The binder covers a patch near the N-terminus of a ubiquitin-conjugating enzyme E2 from Chloropicon. The patch takes in a helix bearing both hydrophobic and charged side chains, the loop leading into it, and a nearby acidic loop.

Target sequence: MANIPRSFRLLEELERAEKGQVDGTISYGLDQEDDVNLVHWVASIMDRNGDLHSLKLECSPEYPNKPPKVYFTPRIDNKHVLPDGQVNTNFWMIKDWNSSYSIEKLLKAIRDNIILGRRM

The starting design is a 71-residue minibinder that lays two helices across this surface: SLAERAEAMERSLIKQSEEYDSLAEKLAELRAEAAGGNGEIEREAAELDAKLLVMKKQLMEDYREYIEVIQ

Co-folded model of the target and the binder:
């Protein structure tokens, strides 16, 4: 139950991404530098073949109390990905979202369960 | 001393971020109101947008410094 302001949280996440403190198979940042509302984010996840999969995320005003919406752009064929490219909201980390989670943590879960397809 | 400096920097960033969030919410309200075609409200929104861009840039620079202190 941190009373950390939304922008403080999102700018911390942005700085962490820019400093390369994220896993080397994942990158993310703001879609546009002039997005003062910090809503539109882009990300890339590397698969086993070294190919990059592009994603877009939307962080609502309620982030981090609510999860981002996540889209593969372009769409990939996976049981967790809806026809419009959106990662299904019944995906476990989105369904059971915790305000202490982050964009990085969500992207790692997507990498492990959707991109890499690990059976855990 | 470093801990005291880091704590002071964190408090300053939180305070600036609270102001940022409040102004960003105000900008969203102004833009919704401006959809009715009021030129004065559109000008006010543009000025606030520009202010927020400057604040964001400053916050990112201050954040970078803060992270270097706490590492």
């Amino acid at each position: 139950m941190a009373n950390i302001p939304r922008s403080f949280r999102l700018l911390e996440e942005l700085e962490r991404a820019e400093k390369g403190q994220v896993d080397g198979t994942i990158s993310y940042g703001l879609d546009q530098e002039d997005d003062v509302n910090l809503v539109h984010w882009v990300a890339s996840i590397m698969d086993r073949n070294g190919d990059l999969h592009s994603l877009k995320l939307e962080c609502s005003p309620e982030y981090p109390n609510k999860p981002p919406k996540v889209y593969f752009t372009p769409r990939i064929d996976n049981k967790h990905v809806l026809p419009d490219g959106q990662v299904n909201t019944n995906f476990w980390m989105i369904k059971d979202w915790n305000s202490s989670y982050s964009i990085e943590k969500l992207l790692k879960a997507i990498r492990d369960n959707i991109i890499l397809g690990r059976r855990m | 001393s470093l801990a005291e400096r880091a704590e002071a920097m964190e408090r300053s960033l939180i305070k600036q971020s609270e102001e940022y969030d409040s102004l960003a919410e105000k900008l969203a309200e102004l833009r919704a109101e401006a959809a009715g075609g009021n030129g004065e409200i559109e000008r006010e929104a543009a000025e606030l947008d520009a202010k927020l861009l400057v604040m964001k840039k400053q916050l990112m620079e201050d954040y970078r410094e803060y992270i270097e202190v706490i590492q």

Every structure and binding effect described here is a model's prediction, not an experimental finding. Each round makes one or more substitutions in the incumbent, the best binder so far.

What does Leu13→Trp/Tyr20→Thr/Arg64→Asn do? In the binder's first helix, Leu13 rests on target Phe8, while Tyr20 lies against target Ser7 and Val36 and hydrogen-bonds to the latter's backbone. Arg64, in the second helix, forms salt bridges with target Glu15 and Glu18. The modelled interface deteriorates sharply, and the binder can no longer be placed reliably. Each substitution disturbs an existing contact, so none can be singled out.

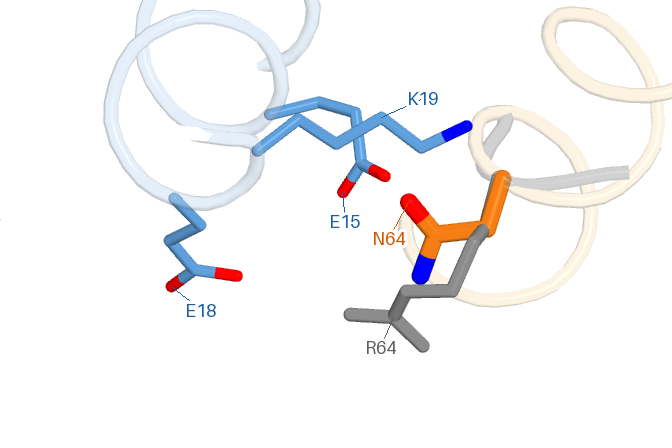
Arg64→Asn, overlaid on the earlier pose near target Glu15, Glu18 and Lys19, with the old side chain gray, the new one orange and target residues blue. Dashes in these pictures mark polar contacts in a single prediction; only those that persist from model to model count as bonds in the text.

How about Asp21→Asn? This first-helix aspartate hydrogen-bonds to the backbone of target Arg6 and Ser7, and to the Ser7 side chain. The substitution is expected to hurt badly, and no dependable binding arrangement emerges. Backbone NH groups at the start of a helix welcome a negative charge, which probably explains why a neutral amide of similar size cannot stand in.

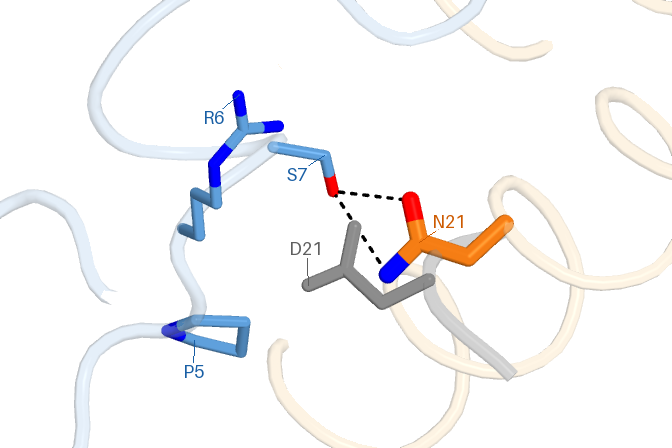
Asp21→Asn beside target Pro5, Arg6 and Ser7.

What comes of Ser17→Tyr/Ala28→Ser/Lys56→Gln? In the first helix, Ser17 touches target Pro5 and Phe8 and makes a backbone hydrogen bond to Ser7, while Ala28 has no lasting contact. Lys56, in the second, reaches target Leu38 and the Glu33 backbone. The modelled interface deteriorates. Tyr17 and Gln56 both meet target Leu11, and Ser28 bonds to target Asn37, but the second helix gives up contacts made by its Leu59, Met60 and Tyr63. Those losses may outweigh the gains.

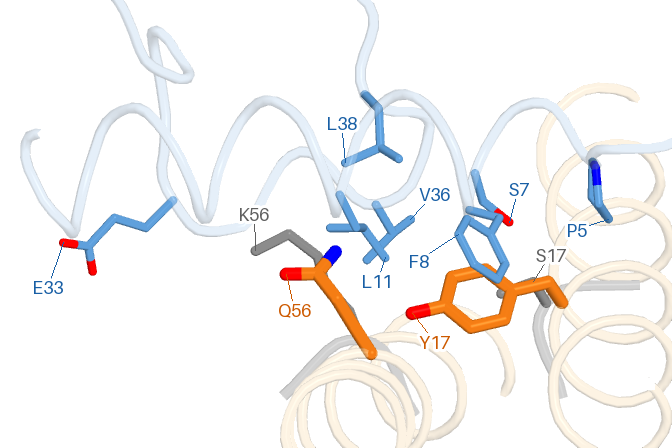
Ser17→Tyr/Lys56→Gln among target Pro5, Phe8, Leu11, Glu33 and Leu38.

Does Glu18→Ala make a difference? The binder's Glu18 leans on target Pro5 from the first helix. The modelled interface is essentially unchanged, and the incumbent stays. Alanine only grazes the proline, suggesting that this contact contributes little.

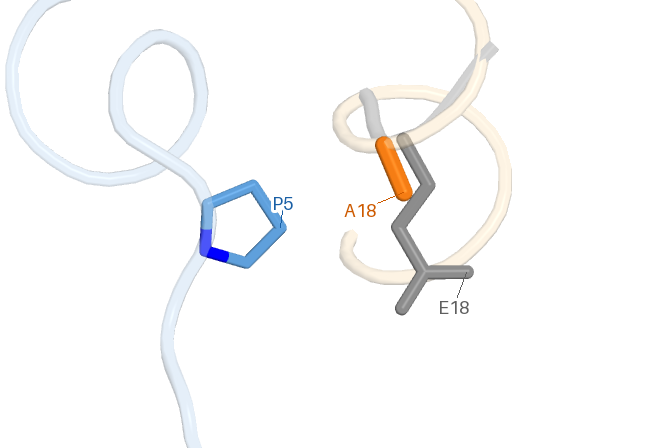
Glu18→Ala next to target Pro5.

What about Ser17→Asn, at the serine nestled against target Pro5, Ser7 and Phe8? This is expected to hurt a great deal. Asparagine adds hydrogen bonds to target Ser7 and the Phe8 backbone, while binder Glu18 leaves target Pro5 and binder Arg64 loses its bridge to target Glu18. Perhaps the new bonds fail to repay the cost of taking an amide out of water.

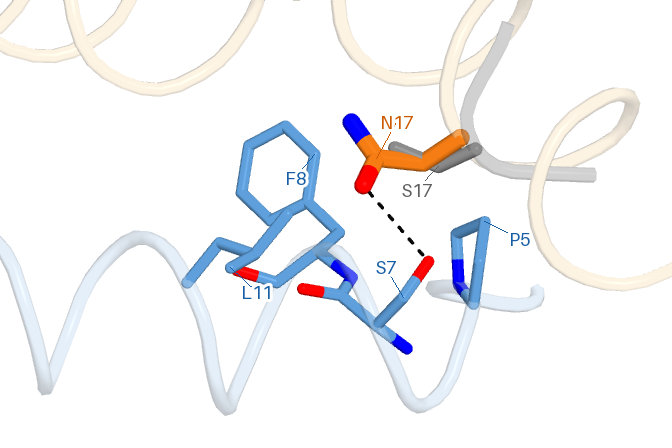
Ser17→Asn with target Pro5, Ser7, Phe8 and Leu11.

How does Ser17→His/Asp21→Glu/Glu42→Lys fare? Binder Ser17 and Asp21 both engage the start of the target helix, around Ser7, whereas Glu42 in the binder's second helix has no regular partner on the target. The modelled interface deteriorates severely, leaving the binder's position uncertain. A longer acid at position 21 may misplace the charge, though the substitutions cannot be separated here.

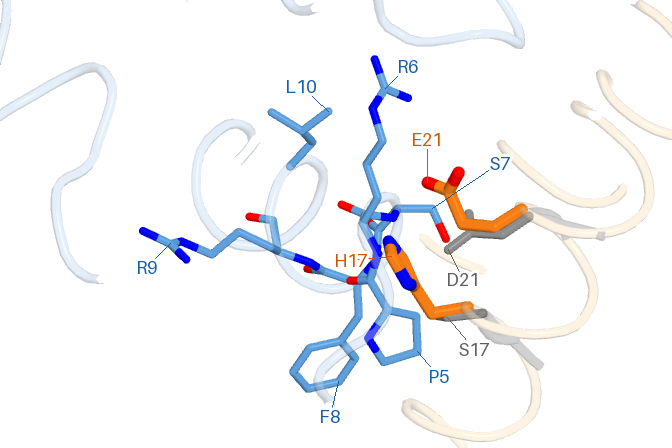
Ser17→His/Asp21→Glu, overlaid on the earlier pose beside target Pro5 through Leu10.

What happens with Asp49→His? This second-helix aspartate only brushes target Val36. The modelled interface improves, and His49 joins the incumbent. The histidine settles against Val36 and hydrogen-bonds to the backbone of target Asp34, although binder Arg64 loses its bridge to target Glu18. Besides adding contact, the substitution removes a negative charge beside an acidic loop, which plausibly eases repulsion.

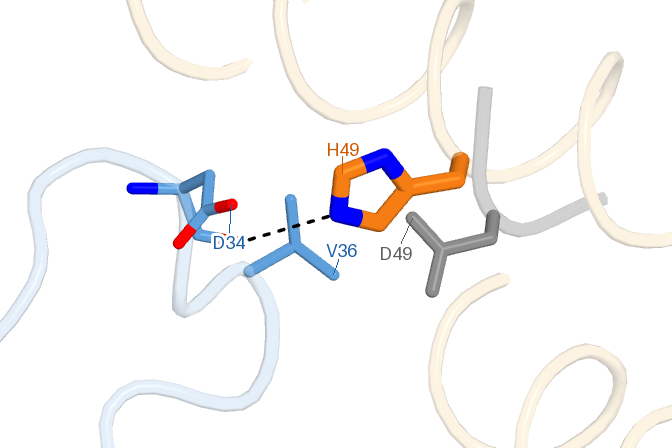
Asp49→His beside target Asp34 and Val36.

Where does Ala24→Tyr/His49→Trp/Ile67→Tyr lead? Ala24 in the first helix skims target Asn37, His49 holds target Asp34 and Val36, and Ile67 in the second helix scarcely reaches target Glu15 and Gln21. Together, the substitutions are expected to hurt considerably. Tyr24 meets target Asn37, Trp49 keeps the loop contacts, and Tyr67 finds target Arg16 and Lys19, but binder Arg64 loses its salt bridge to target Glu15. That loss or the combined bulk could be responsible.

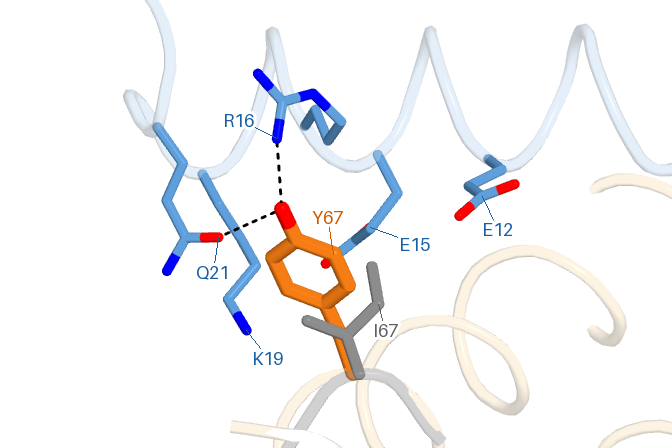
Ile67→Tyr near target Glu15, Arg16, Lys19 and Gln21.

And Glu10→Phe/Gln16→Arg/Ala24→Val, all in the first helix? Glu10 makes glancing contact with target Phe8, as Ala24 does with target Asn37, and Gln16 makes none that persists. The combination is expected to help, and all three are carried forward. Phe10 lies against target Ile4 and Phe8, Val24 sits on Asn37, and Arg16 remains unengaged. Added nonpolar packing is a likely explanation, but no single substitution can take the credit.

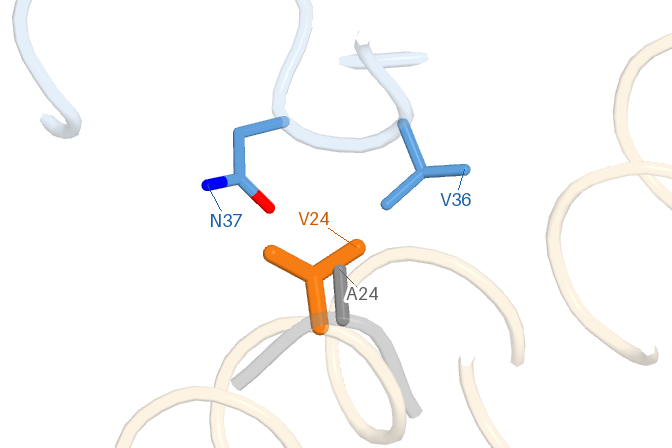
Ala24→Val beside target Val36 and Asn37.

Does Arg64→Lys matter? The arginine now runs alongside target Glu15 and Lys19, forming a salt bridge with the glutamate. The modelled interface holds about level, so Arg64 stays. Lysine still touches Glu15 without the bridge, which suggests that this ion pair is dispensable here and weakens it as an explanation for the earlier aromatic trio.

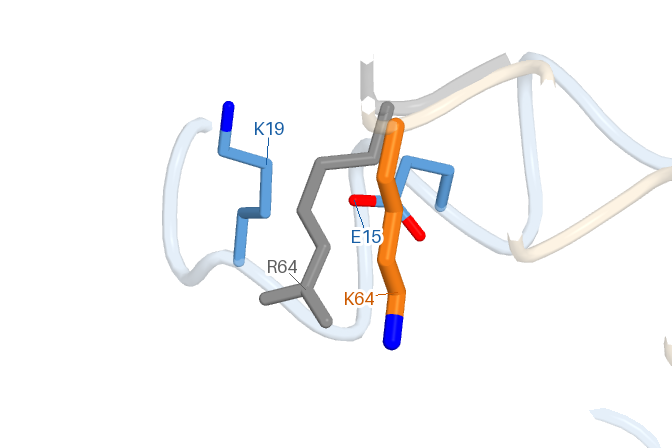
Arg64→Lys facing target Glu15 and Lys19.

What is the effect of Met60→Leu? From the second helix, the methionine covers target Leu11 and Leu14. The swap is expected neither to help nor to hurt, and is not kept. Leucine covers the same residues, though binder Lys56 slips off target Leu38. Either hydrophobic side chain seems adequate.

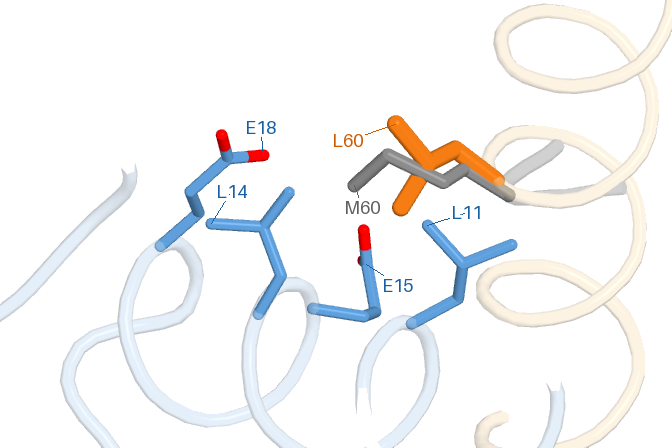
Met60→Leu with target Leu11, Leu14, Glu15 and Glu18.

How does the design respond to Leu52→Lys? This second-helix leucine rests on target Val36. There is a steep deterioration in the modelled interface, with no trustworthy placement of the binder. An acidic loop might seem to invite lysine, but this position faces a valine, where a charge is probably costly to bury.

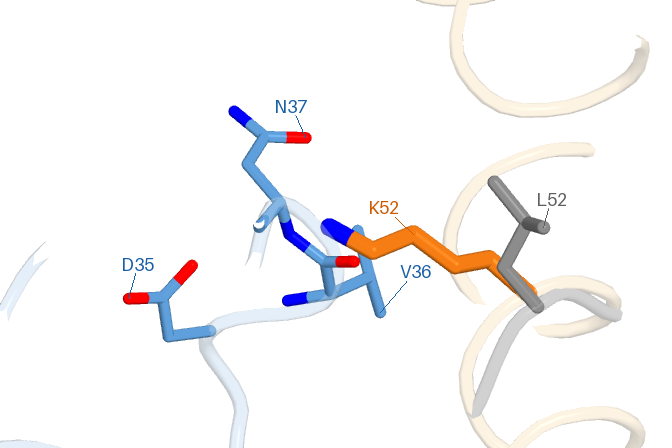
Leu52→Lys, overlaid on the earlier pose near target Asp35, Val36 and Asn37.

What does Ser17→Gln bring? The serine still touches target Pro5 and Phe8, with its backbone bonded to Ser7. The modelled interface deteriorates greatly. Glutamine adds a hydrogen bond to Ser7, and binder Tyr63 gains one to target Glu12, so the contacts alone do not explain the result. As with asparagine, an amide may be ill suited to these largely nonpolar surroundings.

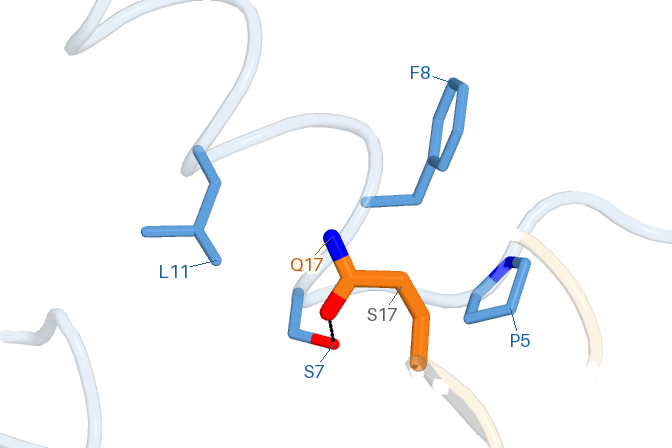
Ser17→Gln among target Pro5, Ser7, Phe8 and Leu11.

What about Ser17→Tyr by itself, at the same spot against target Pro5, Ser7 and Phe8? The modelled interface improves, making this the incumbent. Tyrosine keeps the backbone hydrogen bond, spreads over those residues and reaches target Leu11, while binder Leu59 lets go of Leu11 and binder Lys56 of target Leu38. Its ring probably covers this hydrophobic surface better than serine or an amide can. The setback in the third round may therefore reflect the accompanying substitutions or the earlier background.

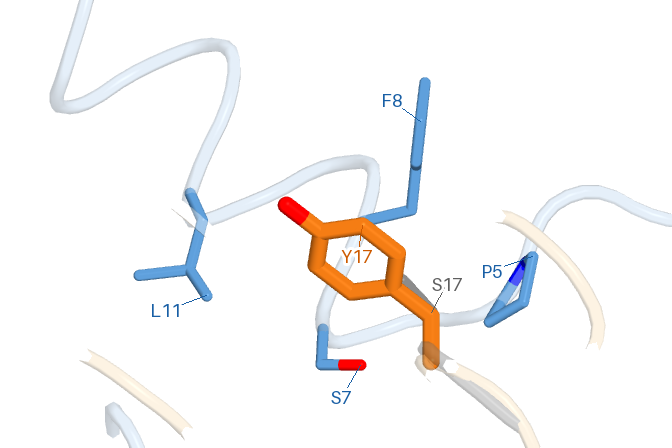
Ser17→Tyr with target Pro5, Ser7, Phe8 and Leu11.

How does Lys56→Phe play out? The lysine lies along target Leu11 and hydrogen-bonds to the backbone of target Glu33. Replacing it is expected to hurt. Phenylalanine trades those contacts for target Leu38, and binder Met60 loses target Leu14, although binder Arg64 regains its bridge to target Glu18. Lysine's nonpolar stem and bond-donating tip appear to suit this position; the earlier glutamine also missed Glu33.

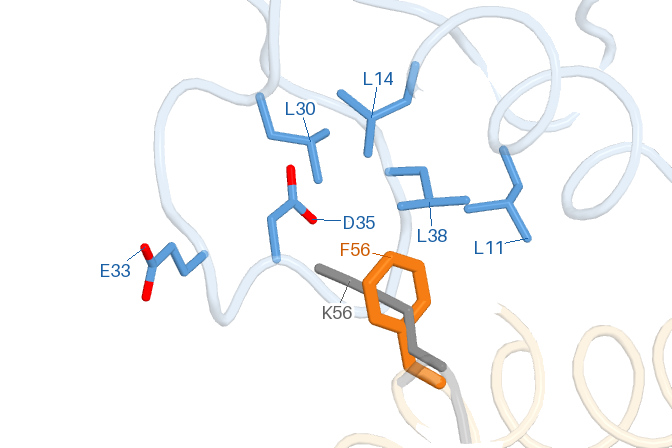
Lys56→Phe among target Leu11, Leu14, Glu33 and Leu38.

What follows from Ile14→Val? This first-helix isoleucine spans target Pro5 and Phe8. The modelled interface deteriorates, and Ile14 stays. Valine, one carbon smaller, keeps the proline but no longer reaches the phenylalanine, which likely loosens the packing around that ring.

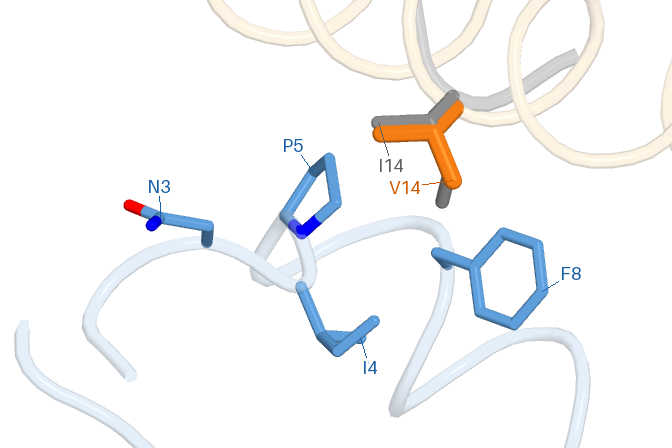
Ile14→Val near target Asn3, Ile4, Pro5 and Phe8.

The best design carries Glu10→Phe/Gln16→Arg/Ser17→Tyr/Ala24→Val/Asp49→His. Its interface is confidently modelled and is predicted to be far better than the starting one.

Final sequence: SLAERAEAMFRSLIKRYEEYDSLVEKLAELRAEAAGGNGEIEREAAELHAKLLVMKKQLMEDYREYIEVIQ

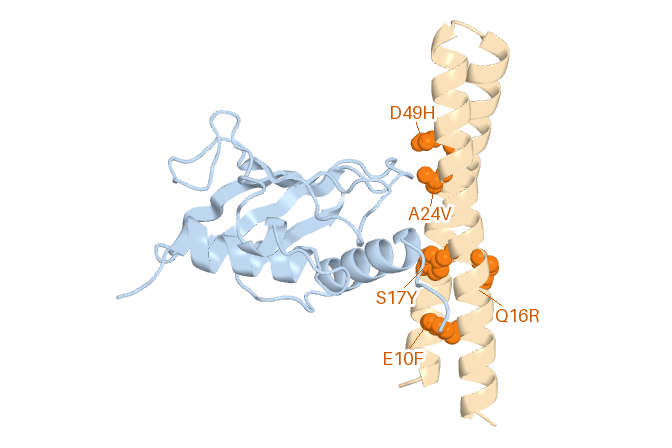
The final complex, with the target pale blue, the binder pale orange and side chains that differ from the start as orange spheres.

Against this target, the predictions favor hydrophobic cover for Pro5, Phe8 and Leu11, supplied by the binder's Phe10, Leu13, Ile14 and Tyr17. Beside that cluster, they favor aspartate at binder position 21 to meet the start of the target helix. At the acidic loop, binder Tyr20, His49, Leu52 and Leu53 surround target Val36, and Val24 rests on target Asn37. Binder Tyr20, His49 and Lys56 also hydrogen-bond to the loop's backbone.

There is latitude at binder position 18 (glutamate or alanine), 60 (methionine or leucine) and 64 (arginine or lysine). The predictions argue against amides at 17, asparagine at 21, lysine at 52, phenylalanine at 56 and a shorter side chain at 14. Extra hydrogen bonds or larger rings do not by themselves improve the modelled interface, so each side chain is best chosen for the particular patch it faces.